# Fitting a minibinder to a MADF domain, one mutation at a time

A leucine juts from one of the target's helices, with a methionine a turn away on one side and an asparagine a turn away on the other. The target is a MADF domain-containing protein from Spiruromorpha, possibly just one domain of it, and the binder is an 84-residue helical miniprotein. All structures and binding outcomes here are computed predictions, and none has been measured.

Target sequence: MAVRNTYTERDERLMWEHVFERLQIGDEAAYKPKGLKLWEDFEATGRTNKTASSLATHFRKAMYDHIEEAKLSMEQQLYIANQLSLPLSKRQQKT

Starting binder: MVEELKKRLMKLREEVKEYAKKVKKENPHLAKFANLALRYLEELREKVEKENDPKKIEEYAQKVKDLKELIKDHKRKVEELLRQ

Here is the predicted structure of the unmutated complex.
């Protein structure tokens, strides 16, 4: 584990909550949560001292495939899992 | 009332298990929702087994109903994706 990039359970909970909140408002970046844009937005909130690049890498490698381990309510986990199974579908329906 | 709720939970659990098997064959990532739903159903089953308060039992019944609707919505979304 790299000491300078250590992520706590609080860090990860806030990251998942950010995904949840952005999905609820239909933010396109939230449907591509392994990308950089979502985490640039999270960095700008000031809730973390981690860079967007570090956040995106950690989410992709350690969190994305492990939502069942997230410190969220089961209802939140189910919502996110349902939304992320369809990363482009809501926007494609508009076109 | 409690016995009917237990029956609904068992039936829904079996439906989700079968759904998860079908989806996993086509795309394992899409089975994640079904696996989470099974965990939630097991938690509800355990709560119903321990609960004596009729008001709480009714709250659990509503959660089962809400989950059924979410599963139906998820199935529709997955079917749309697989047709593309």
């Amino acid at each position: 584990m790299a000491v300078r990039n250590t992520y706590t359970e609080r860090d990860e909970r806030l990251m998942w909550e950010h995904v949840f909140e952005r999905l609820q408002i239909g933010d396109e970046a939230a449907y591509k949560p392994k990308g950089l844009k979502l985490w640039e937005d999270f960095e700008a909130t000031g809730r973390t001292n981690k860079t967007a690049s570090s956040l995106a890498t950690h989410f992709r490698k350690a969190m994305y495939d492990h939502i069942e381990e997230a410190k969220l309510s089961m209802e939140q986990q189910l919502y996110i899992a349902n939304q992320l199974s369809l990363p482009l579908s809501k926007r494609q329906q508009k076109t | 009332m409690v016995e009917e709720l237990k029956k609904r939970l068992m039936k829904l659990r079996e439906e989700v298990k079968e759904y998860a098997k079908k989806v996993k064959k086509e795309n394992p990532h899409l089975a994640k929702f079904a696996n989470l739903a099974l965990r939630y159903l097991e938690e509800l089953r355990e709560k119903v087994e321990k609960e004596n308060d009729p008001k709480k039992i009714e709250e659990y019944a509503q959660k089962v109903k809400d989950l059924k609707e979410l599963i139906k919505d998820h199935k529709r979304k997955v079917e749309e994706l697989l047709r593309q």

That leucine is the target's L78. At the start, the binder's second helix surrounds it with F33, L36 and Y40, while its third helix adds L70. Polar links lie to either side: the binder's Y40 and K63 engage the target's E75, and the binder's D73 and H74 hydrogen-bond to the target's N82.

Each trial makes a mutation in the current lead, meaning the best design so far, and is judged against it. The starting binder holds that role first.

## Trial 1: A37Y

A37Y is predicted to be harmful. The binder's A37, on the second helix, only grazes the target's L78. With tyrosine there, the complex cannot be modelled reliably, so the new contacts are unknown. Perhaps there is too little room for a ring.

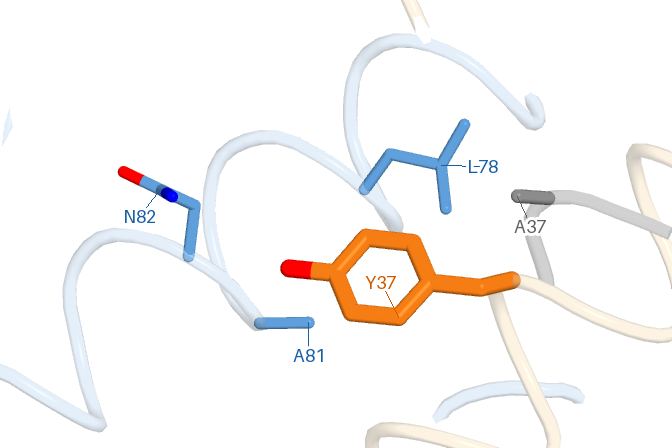
A37Y beside the target's L78, A81 and N82, with the old side chain in gray, the new one in orange and target residues in blue, as in all the close-ups. Here and below, any dashes link polar atoms that lie close in one sampled model; the text goes by what most predictions agree on, which may be fewer bonds.

## Trial 2: Y40R

Y40R is predicted to diminish binding. Further along the same helix, the binder's Y40 rests against the target's M74, E75 and L78 and hydrogen-bonds to E75. Arginine could in principle pair with that glutamate, but no dependable binding geometry emerges. A flexible, charged chain is probably a poor substitute for a flat ring.

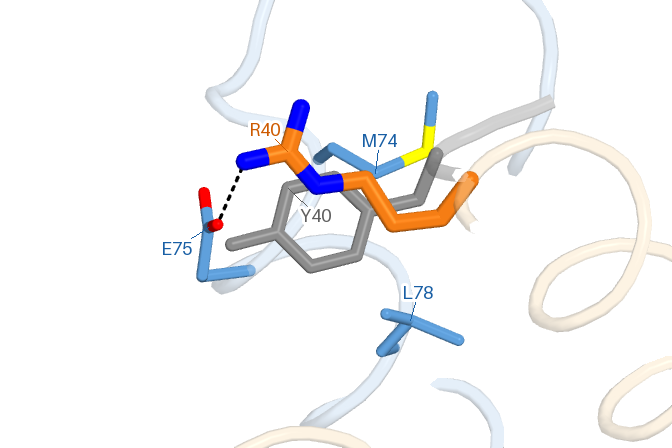
Y40R with the target's M74, E75 and L78.

## Trial 3: A37R

A37R is predicted to be very damaging. Alanine's light touch on the target's L78 again gives way to an uncertain complex. Tyrosine and arginine differ in chemistry but are both large, which suggests that this position needs to stay small. A charge beside leucine may add to the cost.

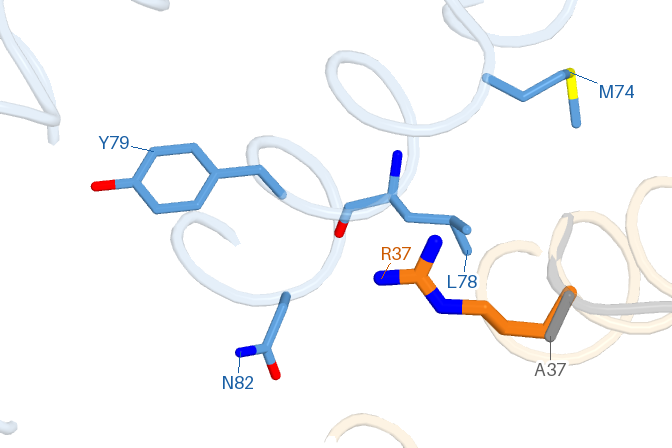
A37R, laid onto the earlier design's pose, with the target's M74, L78, Y79 and N82.

## Trial 4: F33K

Binding is predicted to diminish sharply with F33K. The binder's F33, early in the second helix, spreads across the target's L78, A81 and N82. The lysine variant has no trustworthy placement, plausibly because it brings a charge to a largely nonpolar patch while removing the ring that covered it.

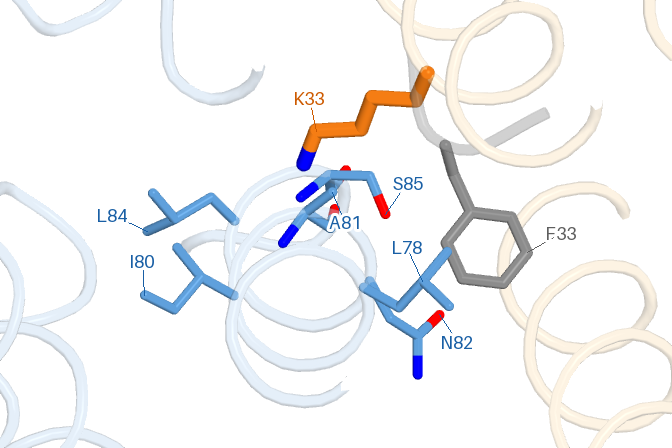
F33K, laid onto the earlier design's pose, with the target's L78, I80, A81, N82, L84 and S85.

## Trial 5: F33S

F33S is predicted to be harmful. Serine is uncharged, yet this complex is also too uncertain to interpret. Charge alone therefore seems not to be the problem: a short polar side chain probably cannot replace phenylalanine's coverage of the target's L78, A81 and N82.

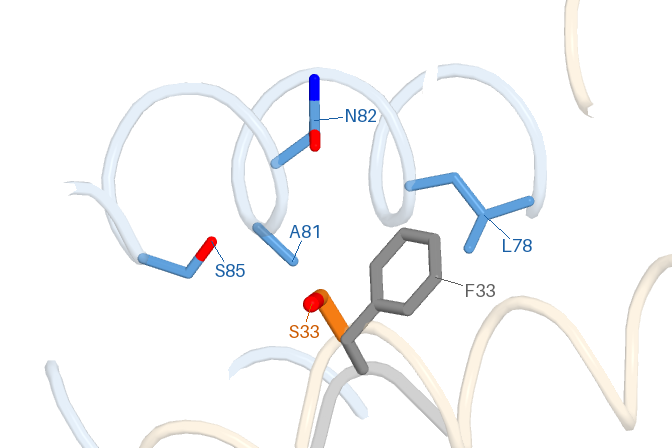
F33S with the target's L78, A81, N82 and S85.

## Trial 6: F33G

For F33G, the prediction is severe damage. Glycine removes the side chain that met the target's L78, A81 and N82, and it also tends to loosen helices. No reliable arrangement is found. Taken together, the substitutions here suggest a need for hydrophobic bulk, and F33 stays.

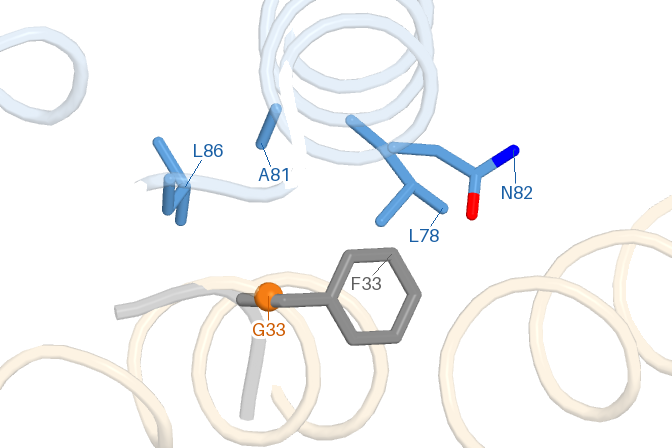
F33G with the target's L78, A81, N82 and L86.

## Trial 7: E43D

E43D is predicted to boost binding. The binder's E43, a turn beyond Y40, only brushes the target's M74, whereas aspartate settles against it. The charge is unchanged and the side chain is one carbon shorter, so a closer fit is the likely benefit. This variant becomes the current lead.

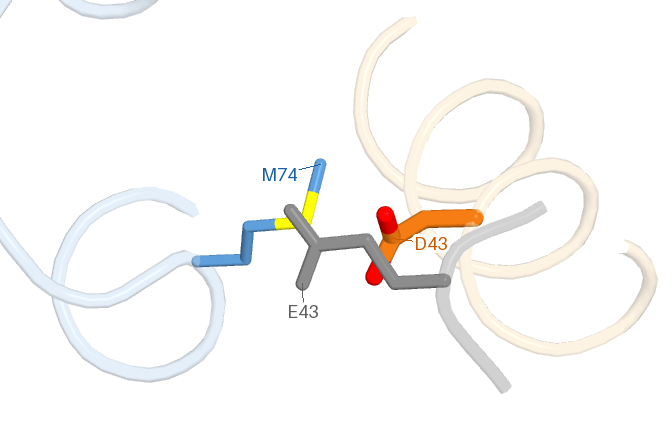
E43D with the target's M74.

## Trial 8: L36M

L36M is predicted to be damaging. In the current lead, the binder's L36 leans on the target's E68 from the second helix. Methionine keeps that contact and also reaches I67, Q77, L78 and A81. The wider reach does not explain the result, although ordering a more flexible side chain may carry a cost.

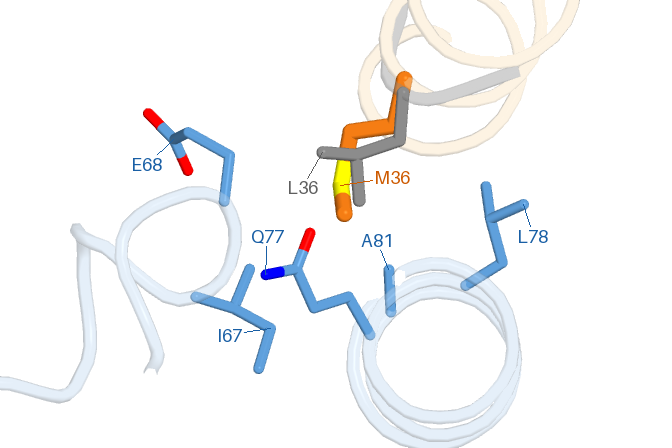
L36M with the target's I67, E68, Q77, L78 and A81.

## Trial 9: H29L

The H29L mutation is predicted to diminish binding. H29 sits in the loop before the binder's second helix, in faint contact with the target's S85. Leucine makes an equally faint contact with the target's L88, while the binder's L70 loses its hold on the target's L78. That distant loss may matter more than the local exchange.

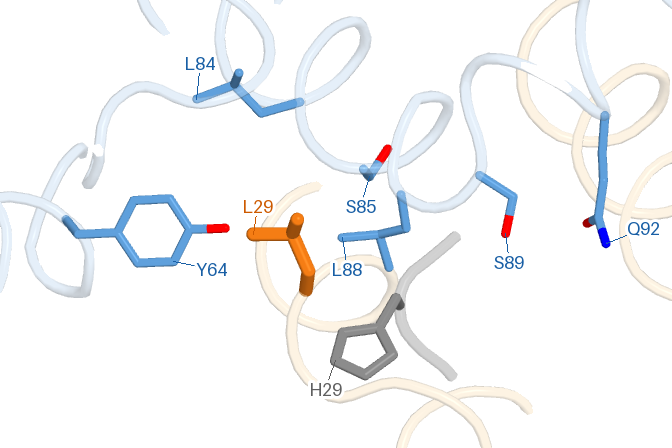
H29L with the target's Y64, L84, S85, L88, S89 and Q92.

## Trial 10: R39P

R39P is predicted to be tolerated, with essentially no change in binding. Arginine on the binder's second helix lies against the target's E68; proline merely skims the target's M74, and the binder's D43 loses contact with that methionine.

Elsewhere, the binder's K24 gains a hydrogen bond to the backbone of the target's T95, and the binder's H29 and A31 meet the target's P87 and L88, respectively. Proline often bends helices, and the gains and losses may cancel. R39 is kept.

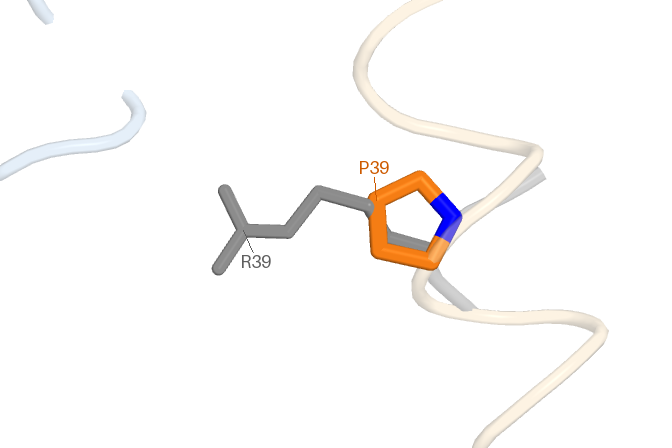
R39P, with the old binder laid onto the new pose and no target residue close enough to draw.

## Trial 11: H74R

H74R is predicted to be highly damaging. From the binder's third helix, H74 touches and hydrogen-bonds to the target's N82. Arginine keeps both interactions, adds hydrogen bonds to the N82 backbone and S85, and reaches L86. These contacts do not account for the loss, though a long, charged side chain may be awkward to accommodate here.

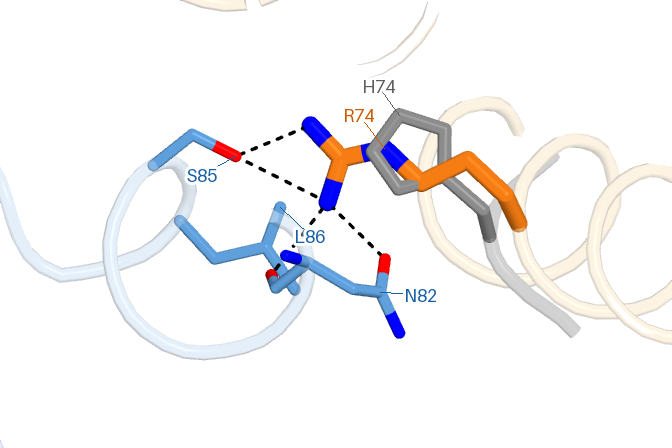
H74R with the target's N82, S85 and L86.

## Trial 12: L30K

L30K is predicted to be advantageous. In the binder's loop, L30 hardly meets the target's S85, while lysine forms a hydrogen bond with it. A polar tip plausibly suits serine's hydroxyl better than leucine does.

The binder's K24 also gains contact with the target's Q93 and a hydrogen bond to the T95 backbone, and the binder's A31 nestles against the target's L88. The current lead becomes E43D+L30K.

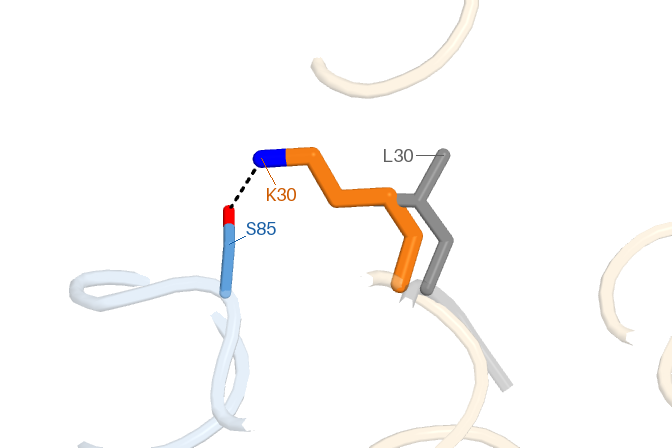
L30K with the target's S85, the old binder laid onto the new pose.

## Trial 13: A31S

A31S is predicted to be harmful. At the start of the binder's second helix, alanine's methyl group sits against the target's L88. Serine only grazes the target's L86 and L88. It is little larger than alanine, so the likely trouble is a hydroxyl facing nonpolar neighbours.

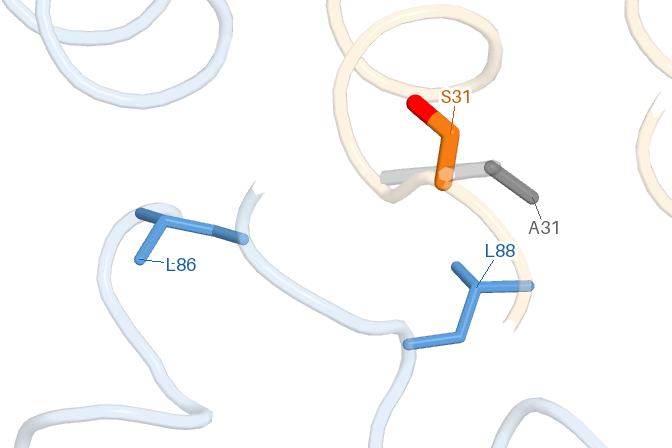
A31S with the target's L86 and L88.

## Trial 14: K22R

K22R is predicted to be harmless, leaving binding about where it was. Neither side chain makes lasting contact with the target from this spot on the binder's first helix, and both are positively charged. The current lead keeps K22.

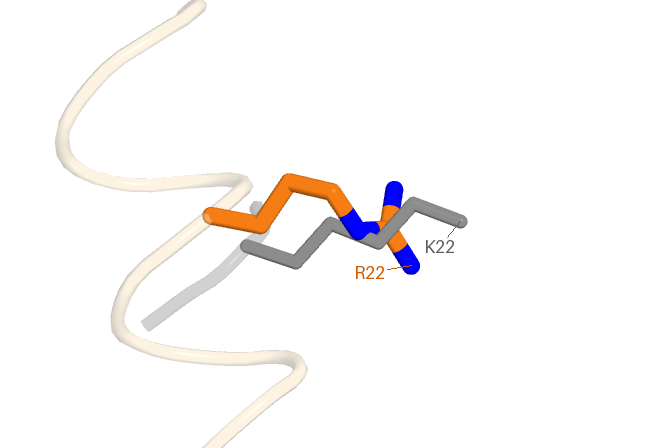
K22R, with no target residue close enough to draw.

## Trial 15: Y40W

With Y40W, binding is predicted to diminish greatly. Tryptophan still touches the target's M74 and L78, but loses tyrosine's packing and hydrogen bond with E75. Being aromatic is apparently not enough, and the larger double ring may fit this surface badly.

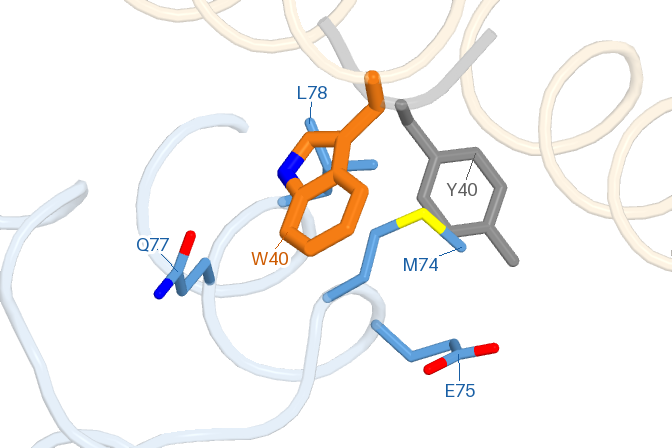
Y40W with the target's M74, E75, Q77 and L78.

## Trial 16: A31I

A31I is predicted to do major harm. Isoleucine loses alanine's contact with the target's L88 and finds no steady replacement, and the binder's K24 separates from the target's Q93. Alongside the serine result, this suggests that the position needs to be both small and nonpolar.

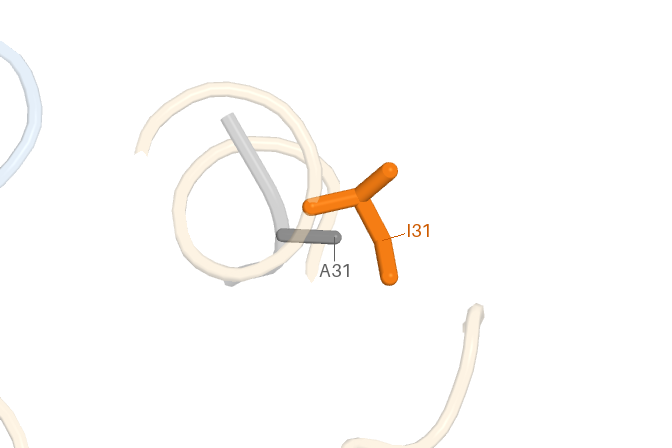
A31I, with the old binder laid onto the new pose and no target residue close enough to draw.

## Trial 17: Y40A

Y40A is predicted to be damaging. Alanine retains contact with the target's M74 but gives up E75 and L78, and the binder's D43 slips off M74 as well. Too little side chain seems to leave the patch uncovered, although the predicted cost is smaller than with tryptophan.

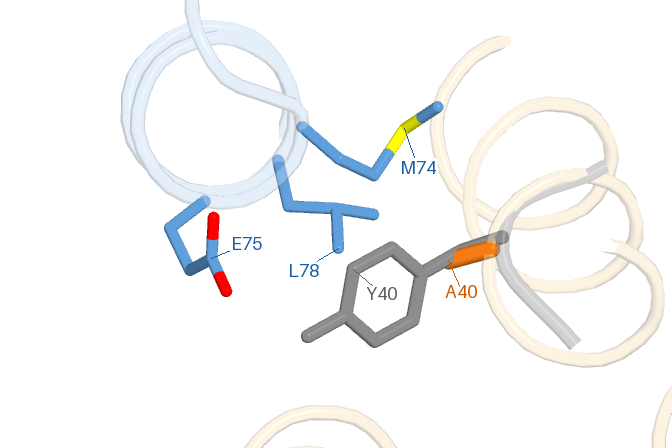
Y40A with the target's M74, E75 and L78.

## Trial 18: H74N

H74N is predicted to be helpful. Asparagine preserves histidine's hydrogen bond to the target's N82, and the gains appear elsewhere. The binder's P28 and A31 form backbone-to-backbone hydrogen bonds with the target's L88 and L86, respectively, and the binder's K32 meets the target's A81.

A compact amide may let the target's loop settle closer, which would also fit the poor result for arginine. The current lead becomes E43D+L30K+H74N.

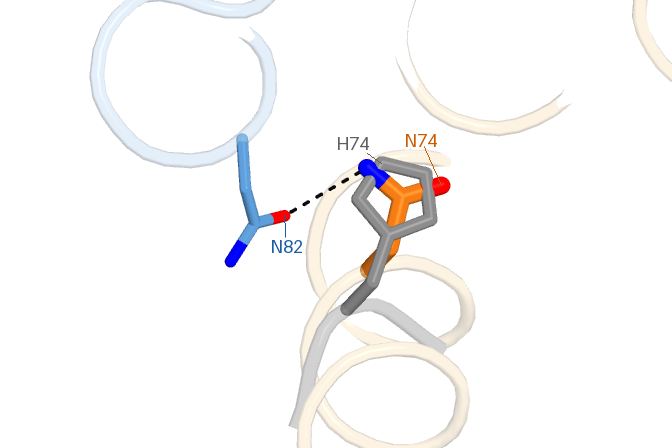
H74N with the target's N82.

## Trial 19: Y40F

Y40F is predicted to be tolerated, with no real gain or loss. Phenylalanine covers the target's M74, E75 and L78 as tyrosine does. The hydrogen bond to E75 disappears, as does a contact between the binder's R39 and the target's M74. The ring's size and shape thus seem to matter more than its hydroxyl. Y40 remains in the current lead.

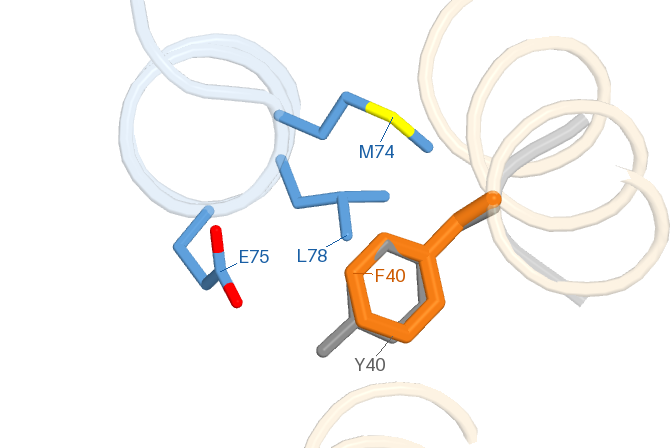
Y40F with the target's M74, E75 and L78.

## The resulting design

The best design overall carries E43D+L30K+H74N. It is predicted to bind far better than the starting binder, and its interface is modelled with confidence.

Final binder: MVEELKKRLMKLREEVKEYAKKVKKENPHKAKFANLALRYLEDLREKVEKENDPKKIEEYAQKVKDLKELIKDNKRKVEELLRQ

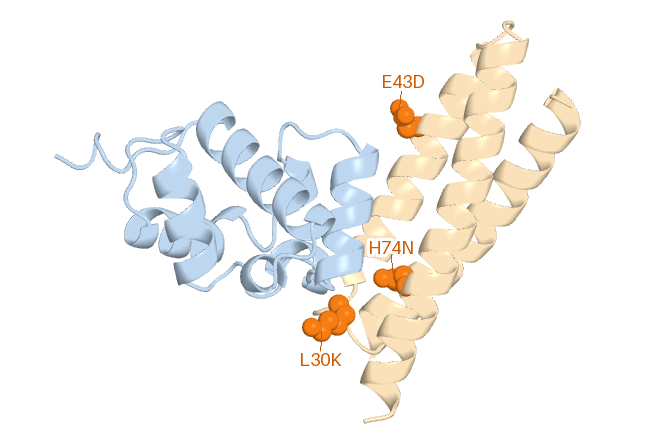
The whole final complex, with the target in pale blue, the binder in pale orange and side chains that differ from the start as orange spheres.

## What this target wants from a binder

The predictions favor a pair of rings around the target's L78: phenylalanine at binder position 33, and tyrosine or phenylalanine at 40. Nearby, they prefer alanine at 37 to larger side chains, leucine at 36 to methionine, and aspartate at 43 to glutamate beside the target's M74.

Along the target's loop from S85 to L88, they favor lysine at binder position 30 and alanine at 31, with backbone hydrogen bonds joining the chains. Facing the target's N82, binder position 74 does best with a compact hydrogen-bonding side chain, asparagine. The final model also relies on residues never mutated here, including the binder's K32 and K63 in salt bridges with the target's E68 and E75, and the binder's K24 reaching the target's tail.

The predictions argue against removing either ring, enlarging position 40 to tryptophan, adding bulk at 31 or 37, putting a hydroxyl at 31, or placing leucine at 29. They also discourage choosing a side chain for its reach alone: methionine at 36 and arginine at 74 both touch more of the target, yet both are predicted to diminish binding.